Client: A phenylalanine sits in a loop of my target, the tRNA threonylcarbamoyladenosine biosynthesis protein TsaE from the Parcubacteria group. What makes a good nanobody for the site around it?

Target: MKKIVVKTSKNIKDTKKIARFFVSKILKNKNKKALVVGLSGELGTGKTVFVRAVGGLLGIKRNINSPTFVIIKKYPMKNKYKYFFHLDAYRLKNEHELLQLGWREIVENKEHLVFIEWPENVVKIIPRNSHSIRISYSKKRYRTFKIQHNRRA

Starting nanobody: QVQLVESGGGPVEAGGSLRLSCAASGRTSGVYLMAWFRQAPGKEREFLSVLIVALGRTSIADSVKGRFTMSRDPAKITVYLQMNGLKPEDTAVYYCAAKNLLNVGGGPRPEEYDDWGQGTQVTVSS

Folding the sequences together gives this model.
């Protein structure tokens, strides 16, 4: 069963409301493995702003910046997810490089919350039971968030 | 714990070259990043370069791009900093730093690194 939730953000306040909606949803999920969120959108659409909003709601006190060159950043948390992983696949050549960085160990732990930017660069190893968030521009340079839970057996 | 030992520093004339080495030992299997920093007298530590160990990929700070190159020995946990066209302004203590796998905030800020060498002095004369 696929369901797409579409929300519009006119400013940072709206983006924080969308983040609150999303966080309430993922805190209710029961997973046997890591909760993985693929975050798509062109450069400058606000992907990292959204990740910061989510992190703040989950109690992350350090600044969350895009991993960029280092590809993976890890933040401890004090909720049912013990670690928040922020990944940026933009500079990855293929899935093999992500596997070399320990991807399998990261996604097999149910205490991990994983946000991966540019998931299309590593699509073959994104778990089938993942969330997708696409951010795009709409009229008057507002942002449209398309949120989907990909629940497959 | 990872132990880091820098070497290859010393006096050099302006325009010259030096190659610094950093040998890692101890619990090296968990090292995610290795980086070079420098600190001139009275200044804060300055980021120079970083390597993702598993991938062999490097990035270099804009201030030294074109003159400095980071590399590694694929057979051991040793990284190098090749410094060409040295200027008196490059005089500093040069540090190697390491960051553990999955404990990573990693980037240009010194406080994000777990282990540090004691440094090697580079002195560039006019």
């Amino acid at each position: 069963m696929k369901k797409i939730v579409v929300k519009t953000s006119k400013n940072i306040k709206d983006t924080k409301k969308i983040a609150r909606f999303f966080v309430s949803k993922i805190l209710k999920n029961k997973n046997k493995k890591a909760l993985v969120v693929g975050l798509s959108g062109e450069l400058g659409t606000g992907k990292t702003v959204f990740v910061r909003a989510v992190g703040g709601l989950l109690g992350i006190k350090r600044n969350i910046n895009s991993p960029t060159f280092v590809i993976i950043k890890k933040y401890p948390m004090k909720n049912k997810y013990k670690y928040f992983f922020h990944l940026d696949a933009y500079r990855l050549k293929n899935e093999h490089e992500l596997l070399q960085l320990g991807w399998r160990e990261i996604v097999e732990n149910k205490e991990h919350l994983v946000f991966i930017e540019w998931p299309e660069n590593v699509v073959k190893i994104i778990p089938r039971n993942s969330h997708s968030i696409r951010i795009s521009y709409s009229k008057k340079r507002y942002r449209t968030f398309k949120i989907q839970h990909n629940r497959r057996a | 714990q990872v132990q880091l030992v820098e070497s290859g520093g010393g006096p050099v004339e302006a325009g010259g070259s030096l190659r610094l080495s950093c040998a890692a030992s101890g619990r090296t299997s968990g090292v995610y990043l290795m980086a070079w920093f420098r600190q001139a007298p009275g200044k804060e530590r300055e980021f120079l370069s970083v390597l993702i160990v598993a991938l062999g990929r490097t990035s270099i700070a804009d201030s030294v791009k074109g003159r400095f190159t980071m590399s590694r020995d694929p057979a051991k946990i040793t990284v190098y900093l090749q410094m060409n066209g040295l200027k008196p302004e490059d005089t500093a203590v040069y540090y190697c730093a390491a960051k553990n796998l999955l404990n990573v905030g990693g980037g240009p800020r010194p406080e994000e690194y777990d282990d540090w060498g004691q440094g090697t002095q580079v002195t560039v004369s006019s």

Consultant: None of these binders has been made or assayed, so every structure and outcome is a prediction. Numbering runs sequentially along each chain, without an antibody scheme. Your phenylalanine is F69, and the binder's CDR2 gathers around it. CDR1 meets target V70, while CDR3 lies along the strand carrying target K74. Each variant builds on the baseline, the best design so far.

Client: Binder Y32 hydrogen-bonds to the backbone of target V70 and rests against target L101. What does Y32V do?

Consultant: It is predicted to bind far worse. The variant has no reliable placement on the target, plausibly because valine lacks both the hydroxyl and the reach to bridge those residues.

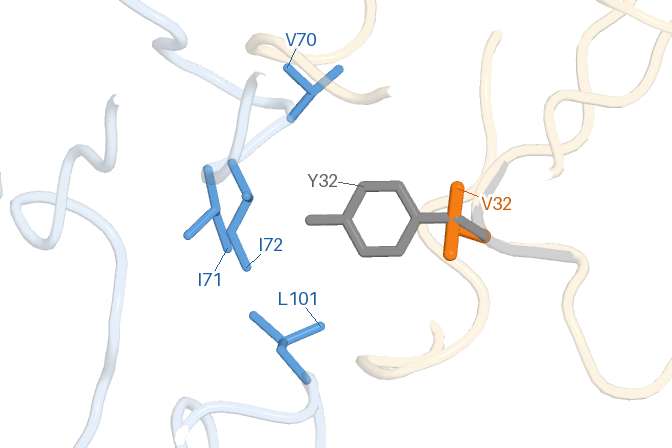
Y32V overlaid on the earlier pose, with the old side chain gray, the new one orange, and target V70, I71, I72 and L101 blue. Each close-up shows one of several predicted models, with close polar atoms joined by dashes; only those that persist from model to model count as bonds in the text.

Client: And S59E, where the CDR2 serine touches target F69?

Consultant: Predicted binding is essentially unchanged, so the baseline stays. Glutamate also touches F69, and its charge appears to find no partner.

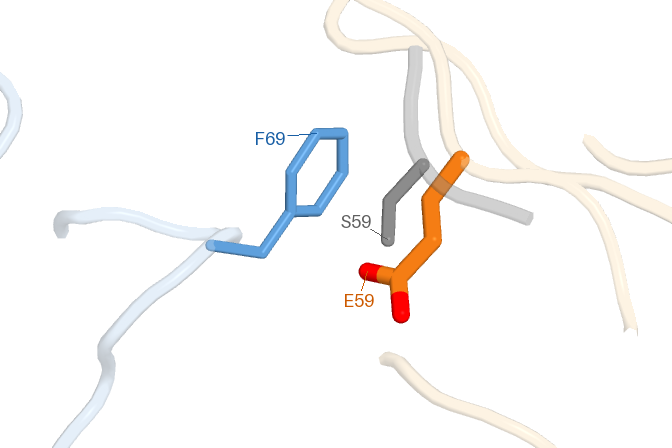
S59E beside target F69.

Client: In CDR3, V104 makes a backbone-to-backbone hydrogen bond with target K74, and G105 grazes target R62 and K73. What about V104A/G105P?

Consultant: The modelled interface deteriorates. Alanine lies against K74 and proline against K73, but the hydrogen bond is gone. Proline may constrain the loop unfavorably, though either substitution could be responsible.

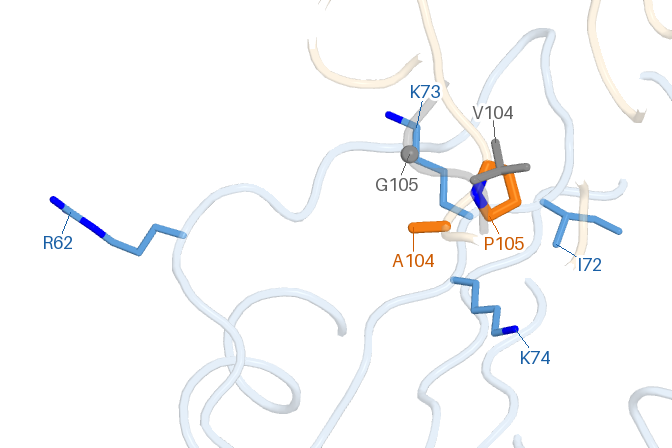
V104A/G105P with target R62, K73 and K74.

Client: Binder L101 only brushes the target's own L101. Binder L102 has a backbone hydrogen bond to target K74 and contacts target F85 and I106. How does L101I/L102F fare?

Consultant: It is a poorer predicted binder. Both new residues merely skim the target, and the hydrogen bond and packing at 102 disappear, although binder Y32 gains a bond to the backbone of target I72. The pair may seat CDR3 less snugly.

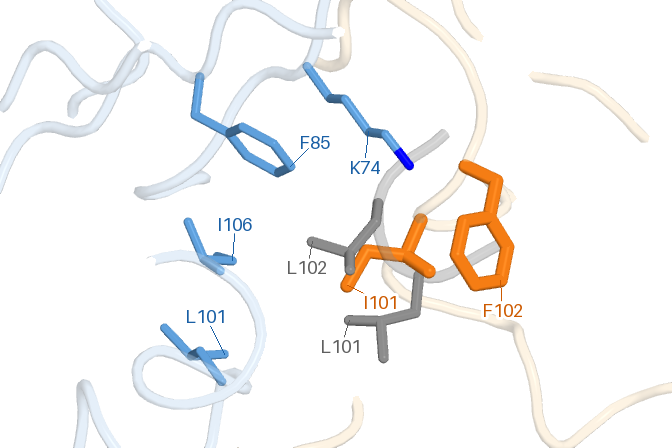
L101I/L102F with target K74, F85, L101 and I106.

Client: What about V50M/L101I? V50, in CDR2, touches target F69, and binder L101 has just that glancing contact.

Consultant: This variant is predicted to bind better and becomes the baseline. M50 keeps the F69 contact, I101 settles against target K74, and binder Y32 adds packing against target V70. Closer nonpolar packing is a likely reason, but neither substitution can be credited alone.

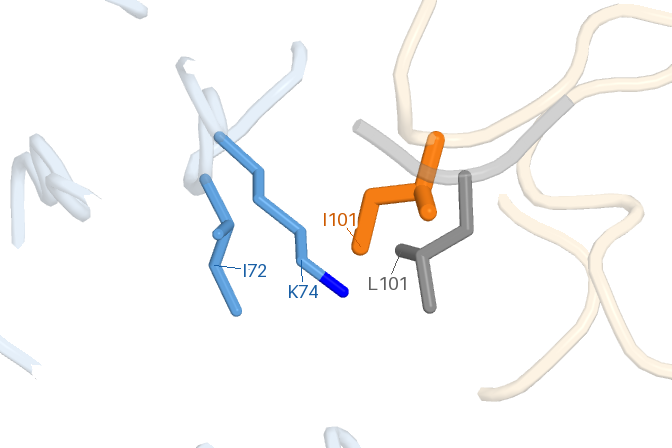
L101I near target I72 and K74, with the old binder overlaid on the new pose.

Client: Binder L102 now has a backbone hydrogen bond to target R62 and leans on K74, while binder G105 grazes target V70 and K73. What happens with L102W/G105W?

Consultant: The modelled interaction gets weaker. W102 shifts its backbone bond to K74 and touches target E105, and W105 meets K73. Binder E112 gains a salt bridge to R62, but binder R109 brings a like charge near it, and binder Y32 and V104 lose packing on target V70 and Y75, respectively. Accommodating two large rings may cost more than it returns.

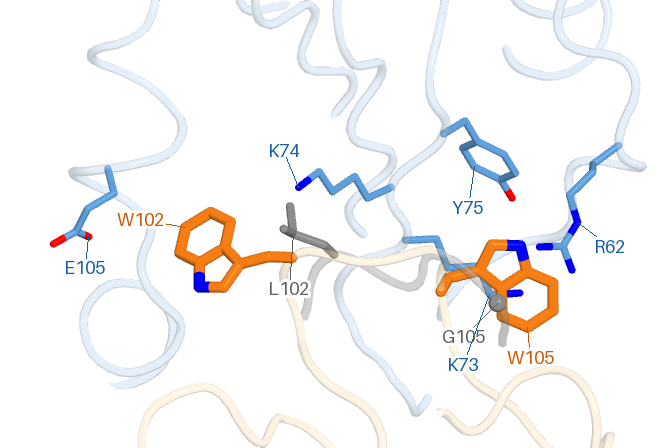
L102W/G105W near target R62, K73, K74 and E105, with the old binder overlaid on the new pose.

Client: How about Y32S? The binder's tyrosine bonds to the target's V70 backbone and contacts its V70 and L101.

Consultant: It is a much poorer predicted binder, with no dependable pose. A hydroxyl alone seems insufficient: the ring probably both positions it and supplies the packing.

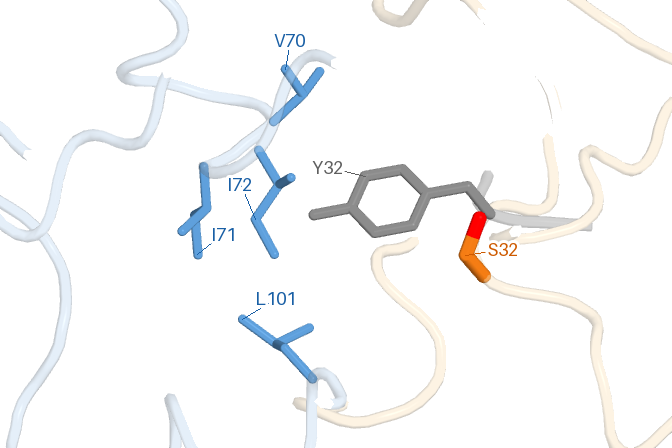
Y32S with target V70, I71, I72 and L101.

Client: T58 in CDR2 hardly reaches target F69. Binder V104 now has a backbone hydrogen bond to target K73 and sits against K73 and Y75. What does T58Y/V104L give?

Consultant: The modelled interface holds about level, and neither substitution is kept. Y58 stays at the fringe of F69, while L104 contacts target K74 instead, perhaps an even trade.

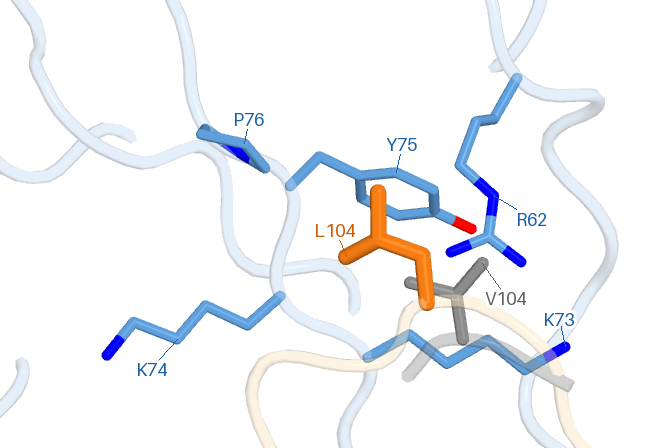
V104L with target K73, K74 and Y75.

Client: And L102Y alone, replacing the leucine that bonds to target R62 and touches K74?

Consultant: It is predicted to bind about as well, so leucine stays. Tyrosine keeps the K74 contact without the R62 bond, suggesting that this bond is dispensable.

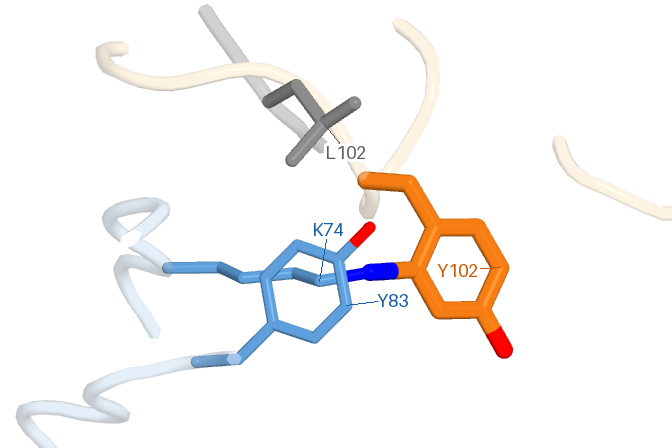
L102Y with target K74 and Y83.

Client: R57 in CDR2 lies against target F69, hydrogen-bonds to the target's R91 backbone and forms a salt bridge with its E97, despite nearby K93. What does R57W do?

Consultant: The modelled interface deteriorates sharply. Tryptophan touches target F69, I71, R91, L92 and E97, but makes neither polar link. Broader contact apparently cannot replace the charge and hydrogen bonding of arginine's guanidinium group.

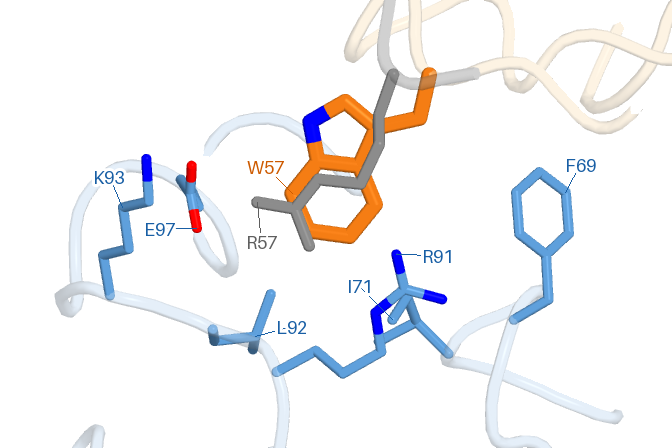
R57W with target F69, I71, R91, L92 and E97.

Client: What if that same arginine, close to target K93 and E97, has its charge reversed by R57D?

Consultant: The variant is predicted to bind more weakly. Aspartate still touches target F69 but loses the hydrogen bond and salt bridge, and contacts shift elsewhere. Those links seem to matter more than any repulsion from K93.

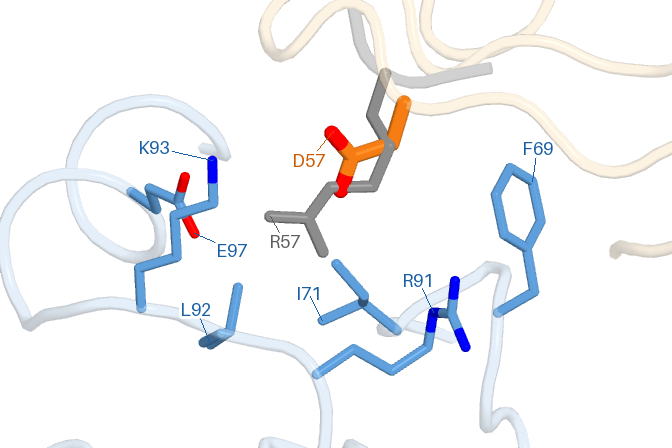
R57D with target F69, R91, K93 and E97.

Client: L33 in CDR1 rests on target V70. What about L33A?

Consultant: The modelled interaction gets much weaker. Alanine has no lasting contact with the target, and binder I52 and R57 both lose target F69, although binder F47 picks it up. The leucine probably helps hold CDR2 in position as well as covering V70.

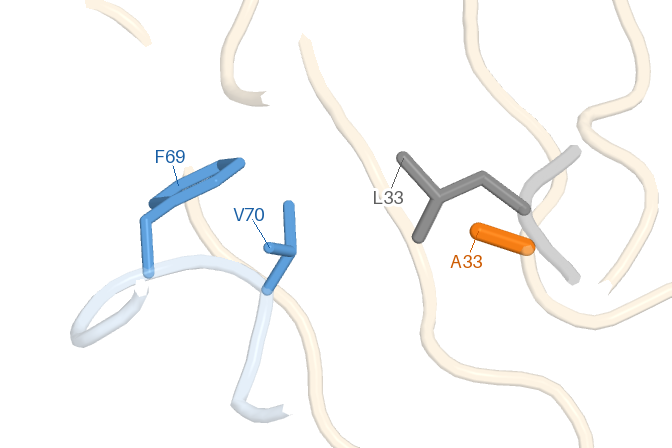
L33A with target F69 and V70.

Client: N100 in CDR3 makes no consistent contact, while binder V104 engages target K73 and Y75. How does N100D/V104A come out?

Consultant: It is predicted to bind worse. D100 remains off the target, and A104 keeps Y75 but loses K73, bonding through its backbone to target R62 instead. Reduced packing could explain this, as could the new charge within the loop.

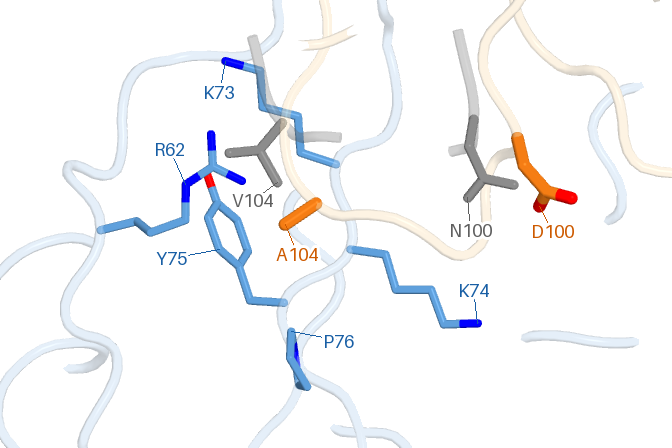
N100D/V104A with target R62, K73 and Y75.

Client: And V104W alone, starting from those same contacts with target K73 and Y75?

Consultant: That gives a poorer predicted binder. Tryptophan spreads over target R62, K74, Y75 and P76, but the backbone bond to K73 goes, and binder L102 loses its K74 packing. The bulk likely nudges CDR3 out of place along the strand.

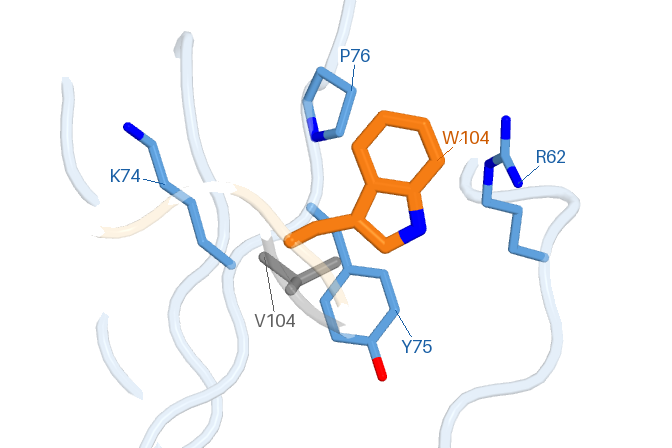
V104W near target R62, K74, Y75 and P76, with the old binder overlaid on the new pose.

Client: P108 in CDR3 has no stable contact with the target. What does P108Y do?

Consultant: The modelled interface improves, and this becomes the baseline. Y108 has no stable contact either, yet binder I101 gains target I72 and binder L102 gains target Y83. Direct contacts don't explain the result; replacing proline may let the loop settle differently.

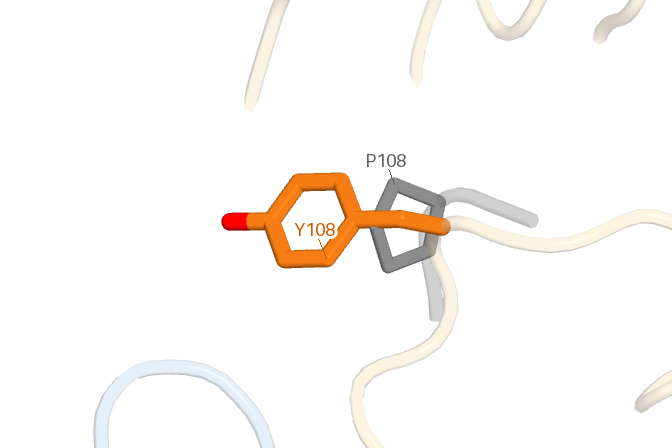
P108Y, with no target residue near enough to be drawn.

Client: I52 in CDR2 contacts target F69, V70 and I71, and binder G105 skims target V70 and K73. What about I52L/G105F?

Consultant: It is predicted to bind more weakly. L52 trades V70 for target L101, and F105 meets target R62, while binder I101 loses target K74 and binder L102 loses target Y83. Altered branching at 52 or crowding at 105 could be the cause.

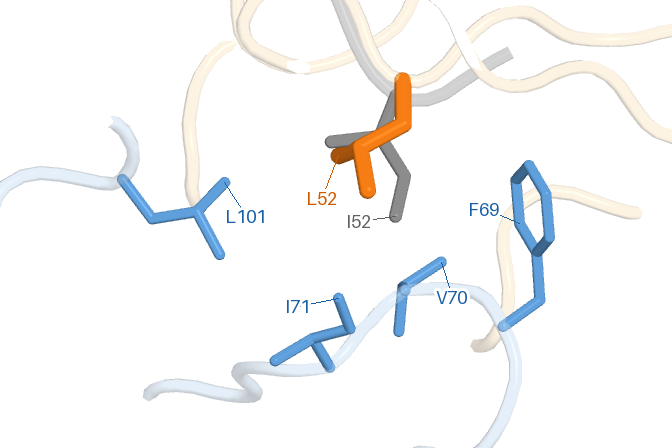
I52L with target F69, V70, I71 and L101.

Client: Which design is best overall?

Consultant: The one carrying V50M/L101I/P108Y. It is predicted to bind far better than the start, with moderate confidence in the modelled interface.

Final nanobody: QVQLVESGGGPVEAGGSLRLSCAASGRTSGVYLMAWFRQAPGKEREFLSMLIVALGRTSIADSVKGRFTMSRDPAKITVYLQMNGLKPEDTAVYYCAAKNILNVGGGYRPEEYDDWGQGTQVTVSS

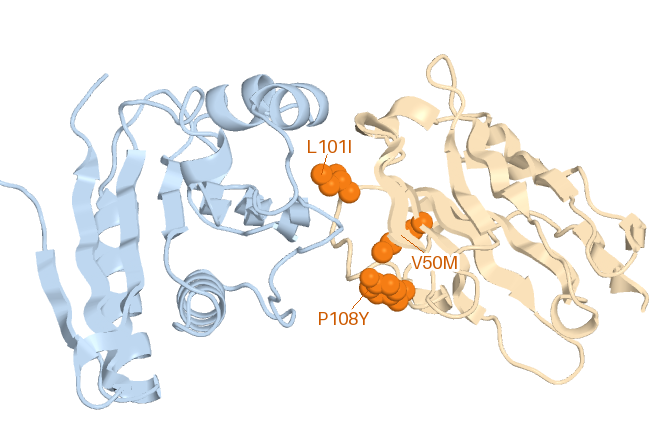
The final complex, with the target pale blue, the binder pale orange and the V50M/L101I/P108Y side chains as orange spheres.

Client: So what does this target want from a binder?

Consultant: The predictions favor nonpolar cover over target F69, V70 and I71, secured by well-placed polar links. On the binder, that means tyrosine at 32 to reach the V70 backbone, leucine at 33 against V70, and arginine at 57 for target E97 and the R91 backbone. Binder M50 and I52 complete the cover, with L55 against the target's adjacent helix.

In CDR3, they favor medium-sized nonpolar side chains, I101, L102 and V104, along target I72 to P76, with tyrosine at 108 apparently helping indirectly. Tyrosine at binder 102 and glutamate at 59 are tolerated without gain.

They argue against shrinking binder 32 or 33, giving up arginine at 57, or putting tryptophan at 104. Glycine looks safest at 105, though its replacements only appear alongside other substitutions. A side chain that touches more of this target does not necessarily make a better predicted binder.